# Substitutions in a minibinder designed against CIAO1

The target was the probable cytosolic iron-sulfur protein assembly protein CIAO1.

Target sequence: MKDSLVLQSRVPAHPDSRCWFLAWNPSGTLLASCGGDRKIRIWGTEGDSWICKSVLSEGHQRTVRKVAWSPCGNYLASASFDATTCIWKKNQDDFECVTTLEGHENEVKSVAWAPSGNLLATCSRDKSVWVWEVDEEDEYECVSVLSSHTQDVKHVVWHPSQELLASASYDDTVKLYQEEGDDWVCCATLEGHESTVWSIAFDPSGQRLASCSDDRTVRIWRQYLPGNEQGVACSGSDPSWKCICTLSGFHTRTIYDVAWCQLTGALATACGDDAIRVFEEDPGSDPQQPTFSLTAHLRQAHSQDVNCVAWNPKEPGLLASCSDDGEVAFWEYHQPAGL

Starting binder sequence: MPEFKNIEEIKEYAKKLEELENGQNLEGKLKLLKLYSEVLEYLGESDDVDKLWAKWHNETEDIAKAKGEEPAKAYAIGSINGFKKMIKEKLAEQ

In silico complex, binder last:
Amino acid sequence: MKDSLVLQSRVPAHPDSRCWFLAWNPSGTLLASCGGDRKIRIWGTEGDSWICKSVLSEGHQRTVRKVAWSPCGNYLASASFDATTCIWKKNQDDFECVTTLEGHENEVKSVAWAPSGNLLATCSRDKSVWVWEVDEEDEYECVSVLSSHTQDVKHVVWHPSQELLASASYDDTVKLYQEEGDDWVCCATLEGHESTVWSIAFDPSGQRLASCSDDRTVRIWRQYLPGNEQGVACSGSDPSWKCICTLSGFHTRTIYDVAWCQLTGALATACGDDAIRVFEEDPGSDPQQPTFSLTAHLRQAHSQDVNCVAWNPKEPGLLASCSDDGEVAFWEYHQPAGL
Amino acid sequence: MPEFKNIEEIKEYAKKLEELENGQNLEGKLKLLKLYSEVLEYLGESDDVDKLWAKWHNETEDIAKAKGEEPAKAYAIGSINGFKKMIKEKLAEQ
């Protein structure tokens, strides 16, 4: 079998510390990395090489756990263990922290922009998810504090086209939130994982959600609307979510991240066994019980835990990864023949 | 995960956890390890605490699969004692 995942380059992004997370800007031309050295680095190409274009080092007093680009690409949000979220305004290669969001009572674990760019979500070890509204003057206001989780909240992500928010938690659940009138409410709790849910990702359609866990599985969940032809019961007017596939037996340690490629539908995982894996949905499988095949398994992708995998939003097959070893690696994924 | 108003509540919780240690099988020891790790997370530990439970849990399960329940239980007991020492040191700094 041909190698499906090929190393293009590595950079020492956060030496002597963990690199926790990666985010591609919407145009796919820049990658932001963050980590335990309290810095954010911006990577871009110059010729055939990935180079550091900028270092954002004066916004946070502790580890930067996650970063997220605004949909327009002009802002970067950073979530830190110092209980704050910084908003950085991009001006060419320069970034300036223009706002620091406060209010969480403990470490901020994740941050995500809604597709409109008008809403931002943050989540924290304080067990809460906050929704922030951004006005026309770039001023931020907390419009909801959601306290549905009973433990640390690890990740937030928005539906790709709707104002539907998802969160993953140390309480072994995924929760979904939507606006009802002027309030945000928890509209679903996805149970099934047997330990911490570290990350979640929507598929390109937004009808399915992947979650990954300390229980060494990936679960695939599907949305069913009220009155659906499949006969799945719904409570009132809220959609139901049902686990339709569990990927078991592939991972030997915690799965820290899952990424669903918005261009190809490939599913990548970052694991504490130092490996990157890619899965493809089997053609012709039952949509109510889909099957996925392992199409790449790169042992020793990094020398320590892989913390994040991120598909480039514009270049099919371009994948970035980062690790406790402080490195960022860039990979080219080649879909195996016969899929 | 408990919420604490002050250091005395943390100390009392840790004392309650110690009372639960006796007579526990492997599953019970792993649950106690998780509870002790939550106390360390509350005390504001480094990046290592964010993964602390996951790595020790994975290692304990690997030992159980490879060597059986008694060696895994011994590893879990050692891990619990290590966490208790870290908690004691953090509380003494206050």

All structures and binding outcomes described here were computed predictions, and none was measured experimentally.

1. K51Y, in the binder's third helix, ranked worse than the parent sequence, at this point the starting design. Lys51 had packed against the target's Trp20 and Tyr256, formed salt bridges with Asp305 and Asp324, and hydrogen-bonded to Asn307. Tyrosine still packed among the aromatic rings and hydrogen-bonded to those polar residues, but it carried no charge. The lost salt bridges probably outweighed the added packing.

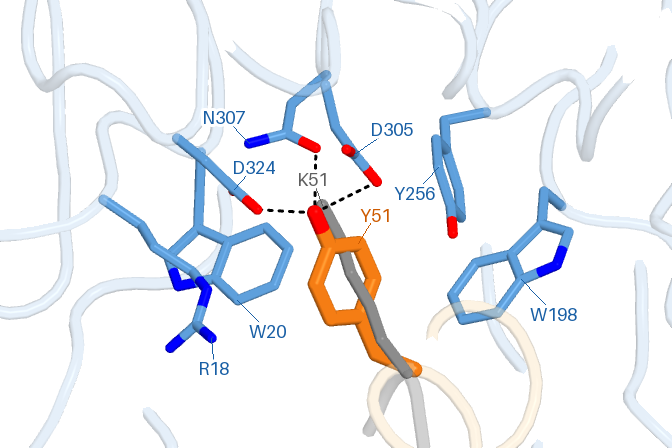
K51Y near the target's Trp20, Tyr256, Asp305 and Asp324, with the old side chain gray, the new one orange and target residues blue. In every panel, a dashed line is a polar contact in that particular model; the text goes by what most predictions agree on, which may be fewer bonds.

2. Y42F, in the second helix, was predicted to be tolerated, with no change in rank, and was not kept. The binder's Tyr42 had only grazed the target's Arg125, and phenylalanine made no consistent contact with the target. The hydroxyl appeared to contribute little.

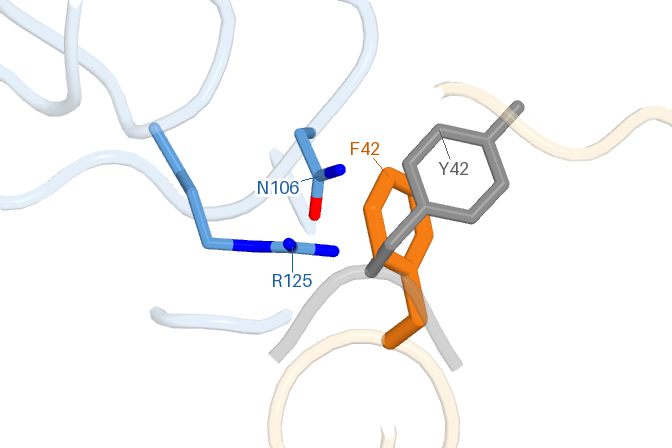
Y42F with the target's Asn106 and Arg125.

3. The K51V variant ranked far worse, and the complex could no longer be modelled with confidence. Valine is short and uncharged, so it presumably could not replace lysine's reach past the target's Trp20 and Tyr256 to Asp305 and Asp324. Tyrosine, which had cost less, at least offered length and a polar tip.

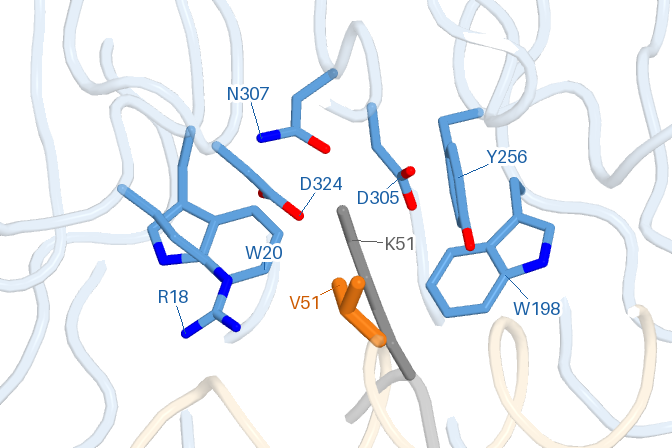
K51V with target residues including Trp20, Asp305, Asn307 and Asp324.

4. E38V, in the second helix, left the ranking essentially unchanged, and the parent sequence stood. Valine packed against the target's Tyr170 as the binder's Glu38 had done. This contact seemed to need some side-chain surface against the ring, but not a negative charge.

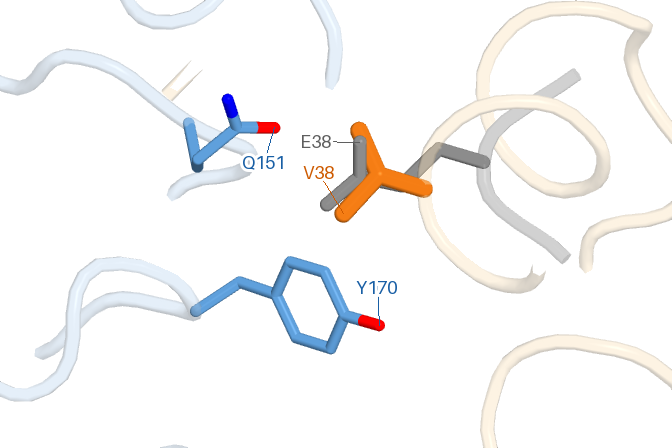
E38V with the target's Gln151 and Tyr170.

5. K51I was predicted to be severely damaging and yielded no reliable bound arrangement. Isoleucine is larger than valine but likewise branched and nonpolar, with nothing to offer the target's Asp305, Asn307 or Asp324. Hydrophobic bulk alone was apparently no substitute for lysine's charged end.

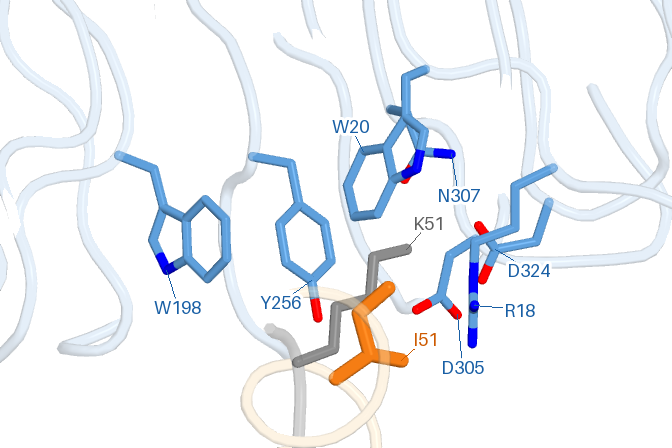
K51I with target residues including Tyr256, Asp305, Asn307 and Asp324.

6. With D47S, in the third helix, the design ranked about level with the parent sequence, which was retained. The binder's Asp47 had hydrogen-bonded to the target's Trp20 and Thr63 and, through its backbone, to Arg18. Serine gave up these bonds and rested against Phe81, suggesting that they were dispensable in this pose.

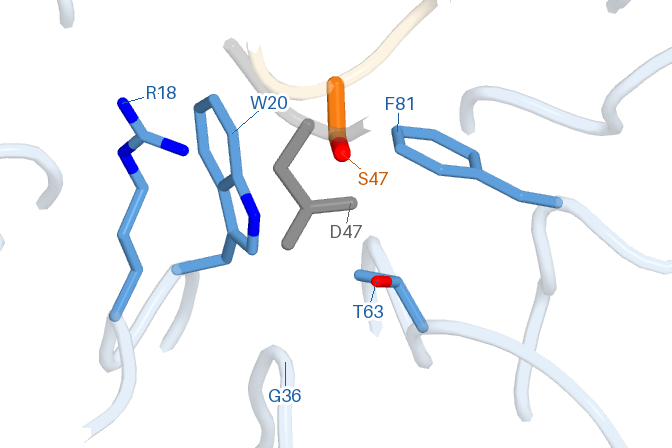
D47S with the target's Arg18, Trp20, Thr63 and Phe81.

7. K34I, in the second helix, was predicted to be neutral and was not carried forward. The binder's Lys34 had lain against the target's Tyr170, whereas isoleucine only brushed it. Elsewhere, the binder's Ser46 gained a hydrogen bond while Asp47 and Asn58 lost bonds of their own. Packing at position 34 seemed to matter little.

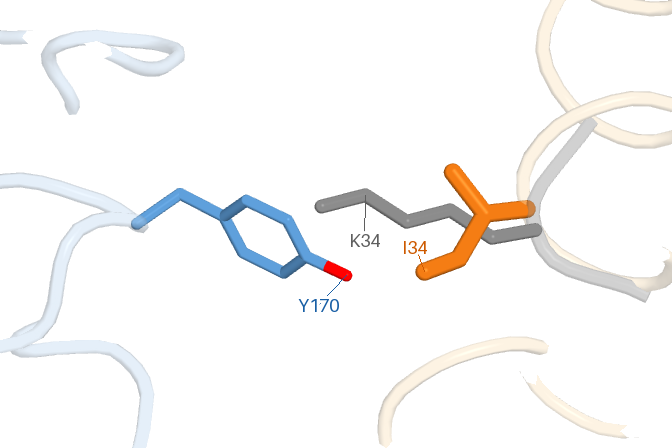
K34I with the target's Tyr170, the old binder superimposed on the new pose.

8. D47N made no appreciable difference to the ranking, so aspartate stayed. Asparagine preserved the hydrogen bond to the target's Thr63 and packed on Phe81, but lost the contacts with Arg18 and Trp20. As with serine, the result suggested that position 47 did not need a charge in this parent sequence.

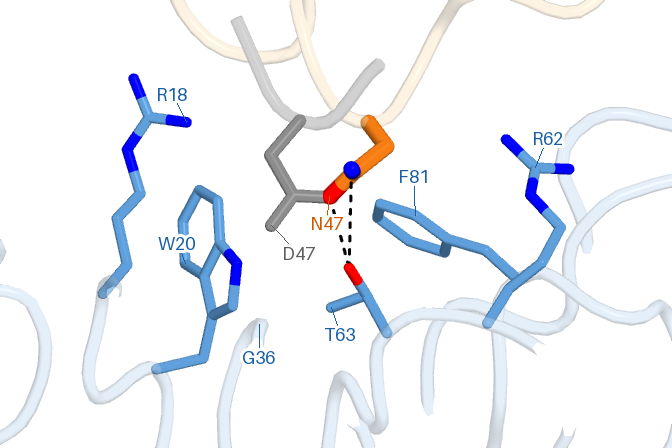
D47N with target residues including Arg18, Trp20, Thr63 and Phe81.

9. A74E, in the fourth helix, ranked better and became the parent sequence. Neither alanine nor glutamate made steady contact with the target. Elsewhere, the binder's Gly44 backbone gained a hydrogen bond to the target's Arg62, and Ser46 packed on Phe81 and bonded to Glu107. The binder's Lys51 was no longer close to the like-charged Arg18, while Asn58 lost a bond to the target's Arg216. The effect was presumably indirect, and the contacts did not reveal its cause.

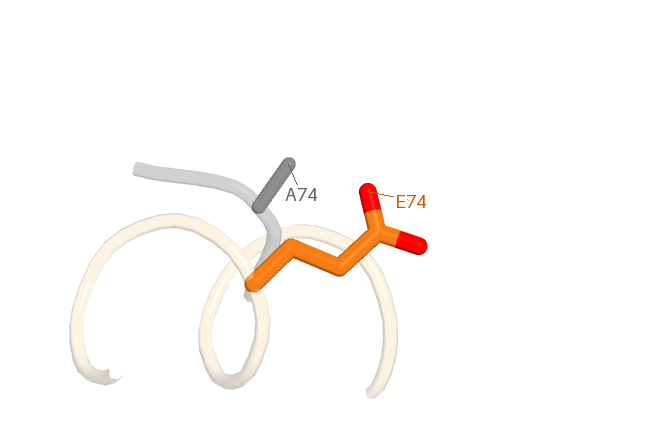
A74E, with no target residue near enough to be drawn.

10. E38P was predicted to be damaging and was discarded. Proline lost the packing on the target's Tyr170 that both glutamate and valine had provided, and the binder's Gly44 lost its bond to the target's Arg62. Because proline lacks the backbone NH needed for helical hydrogen bonding, it may also have distorted the second helix.

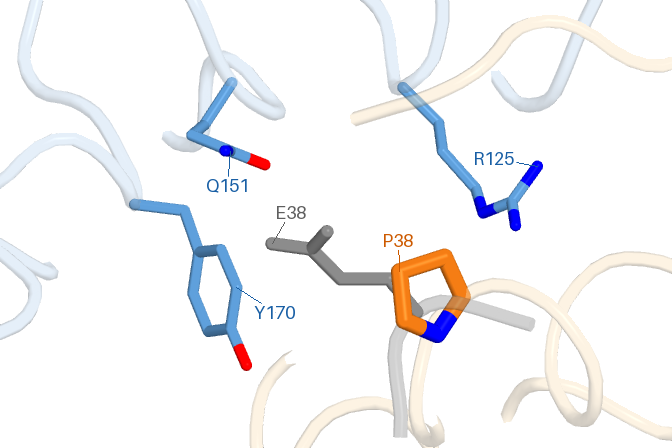
E38P with the target's Arg125, Gln151 and Tyr170.

11. The N58H variant, altered in the third helix, ranked far better and replaced the parent sequence. The binder's Asn58 had hydrogen-bonded to the target's Asp214 and Thr254 and packed on Arg216 and Arg253. Histidine bonded to the backbone of Asp214 and packed on Thr254 as well as both arginines, while keeping a main-chain bond to Arg216. Its flat ring probably filled this site more fully while still supplying a polar group. Farther away, the binder's Ser46 gained contacts with the target's Lys109 and Arg125, which may also have helped.

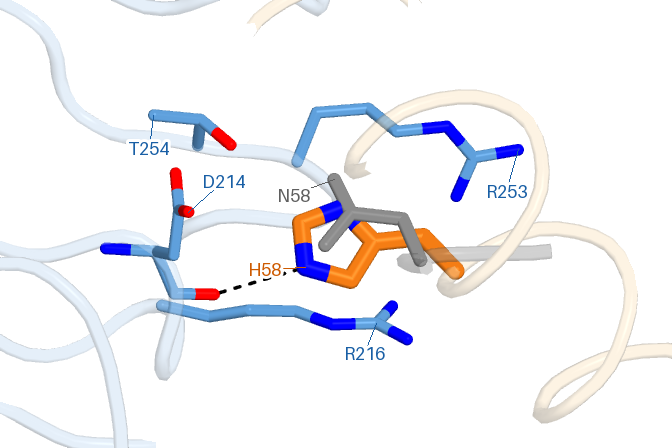
N58H with the target's Asp214, Arg216, Arg253 and Thr254.

12. D48E, in the third helix, was predicted to be tolerated but brought no gain and was not adopted. Glutamate maintained the salt bridge that the binder's Asp48 had made with the target's Arg18 and added packing against it. The extra length appeared to be of little consequence.

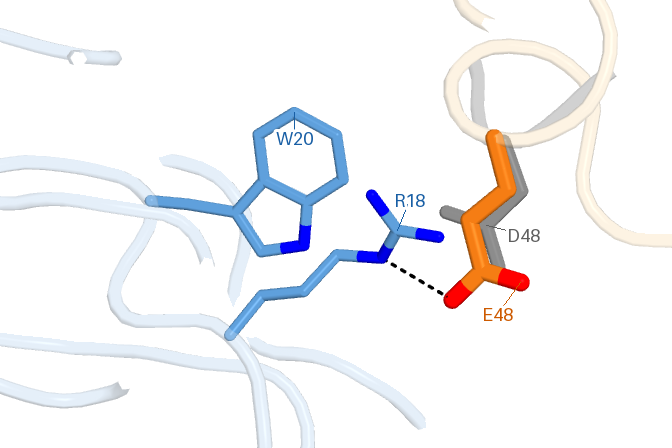
D48E with the target's Arg18 and Trp20.

13. For D62W, in the third helix, the ranking was far worse, and no dependable model of the complex emerged. The binder's Asp62 had formed salt bridges with the target's Arg216 and Arg253. Tryptophan removed the charge that complemented these arginines and introduced a bulky ring. Either change could have been responsible.

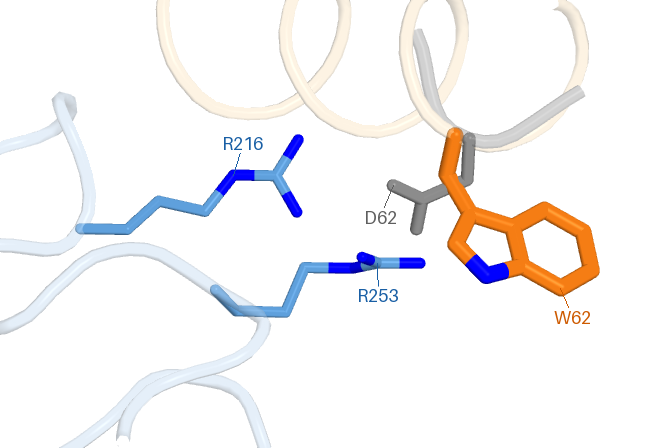
D62W with the target's Arg216 and Arg253, the variant superimposed on the earlier design's pose.

14. D48T ranked on a par with the parent sequence, which again stood. Threonine gave up the salt bridge to the target's Arg18 and only skimmed that residue and Trp20. Taken with the glutamate variant, this suggested that the salt bridge at position 48 added little to predicted binding.

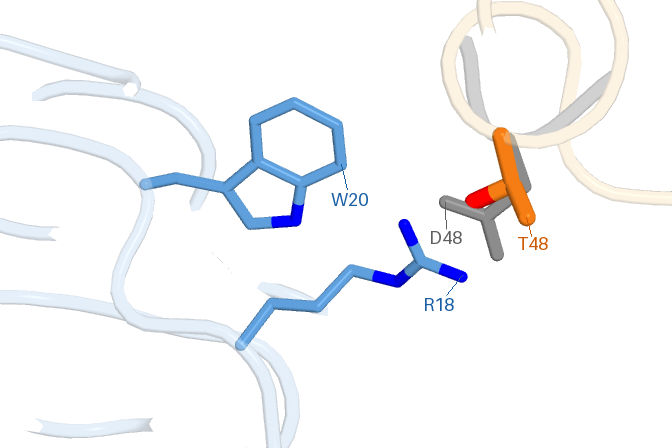
D48T with the target's Arg18 and Trp20.

15. E41R, in the second helix, was predicted to be advantageous and was carried forward. The binder's Glu41 had made a backbone hydrogen bond to the target's Arg125 and, in some earlier models, had sat near the like-charged Asp152. Arginine kept the backbone bond, formed a salt bridge with Asp152 and packed on Tyr170. The binder's Ser46 also gained a bond to Asp152. These additions apparently outweighed placing a positive charge near the target's Arg125 and Lys154.

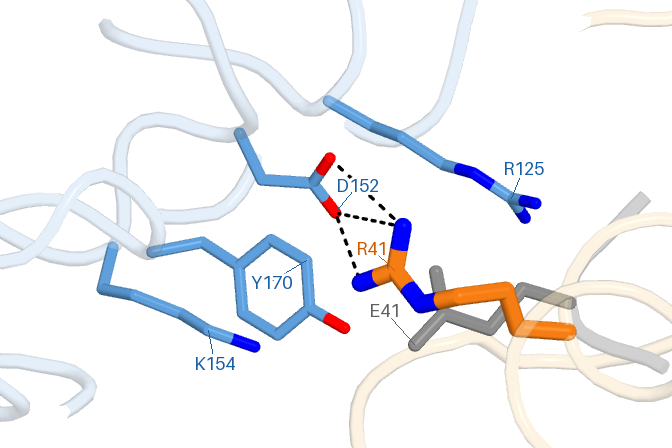
E41R with the target's Arg125, Asp152, Lys154 and Tyr170.

The best design combined A74E, N58H and E41R. It ranked far better than the starting design, and its interface was predicted with confidence.

Final binder sequence: MPEFKNIEEIKEYAKKLEELENGQNLEGKLKLLKLYSEVLRYLGESDDVDKLWAKWHHETEDIAKAKGEEPAKEYAIGSINGFKKMIKEKLAEQ

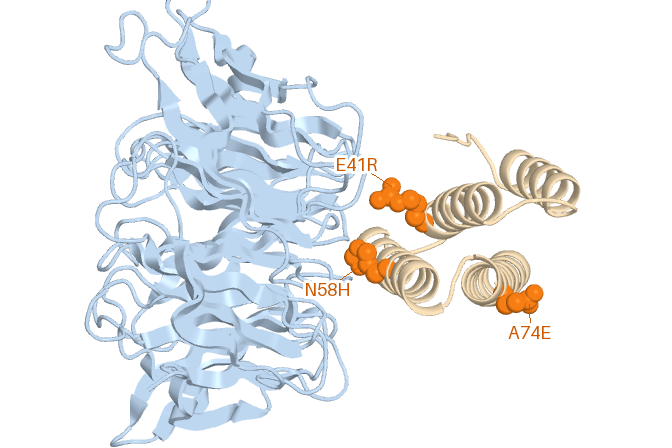
The final complex, with the target pale blue, the binder pale orange and the side chains that differ from the start as orange spheres.

Overall, the predictions favored a binder whose third helix carried most of the interface and matched the target's local charges. At binder position 51 they favored lysine, long enough to lie along the target's Trp20 and Tyr256 and charged to meet Asp305 and Asp324. Around the target's Arg216 and Arg253, they favored the polar ring of histidine at 58 and the small acidic side chain of aspartate at 62. In the second helix, arginine at 41 suited the target's Asp152 and Tyr170. Glutamate at 74 was favored for reasons that remained unclear.

Binder positions 34, 42, 47 and 48 tolerated the substitutions tried, and 38 accepted valine. Position 47, however, was tested only in the starting design, and in the final model Asp47 formed salt bridges with the target's Arg65, Lys109 and Lys154, so its tolerance may not persist. The binder's Ser46, Asp50, Lys55, Glu59 and Glu61 also made polar contacts but were never varied. The predictions argued against uncharged residues at 51, especially branched nonpolar ones, against tryptophan at 62, and against proline at 38.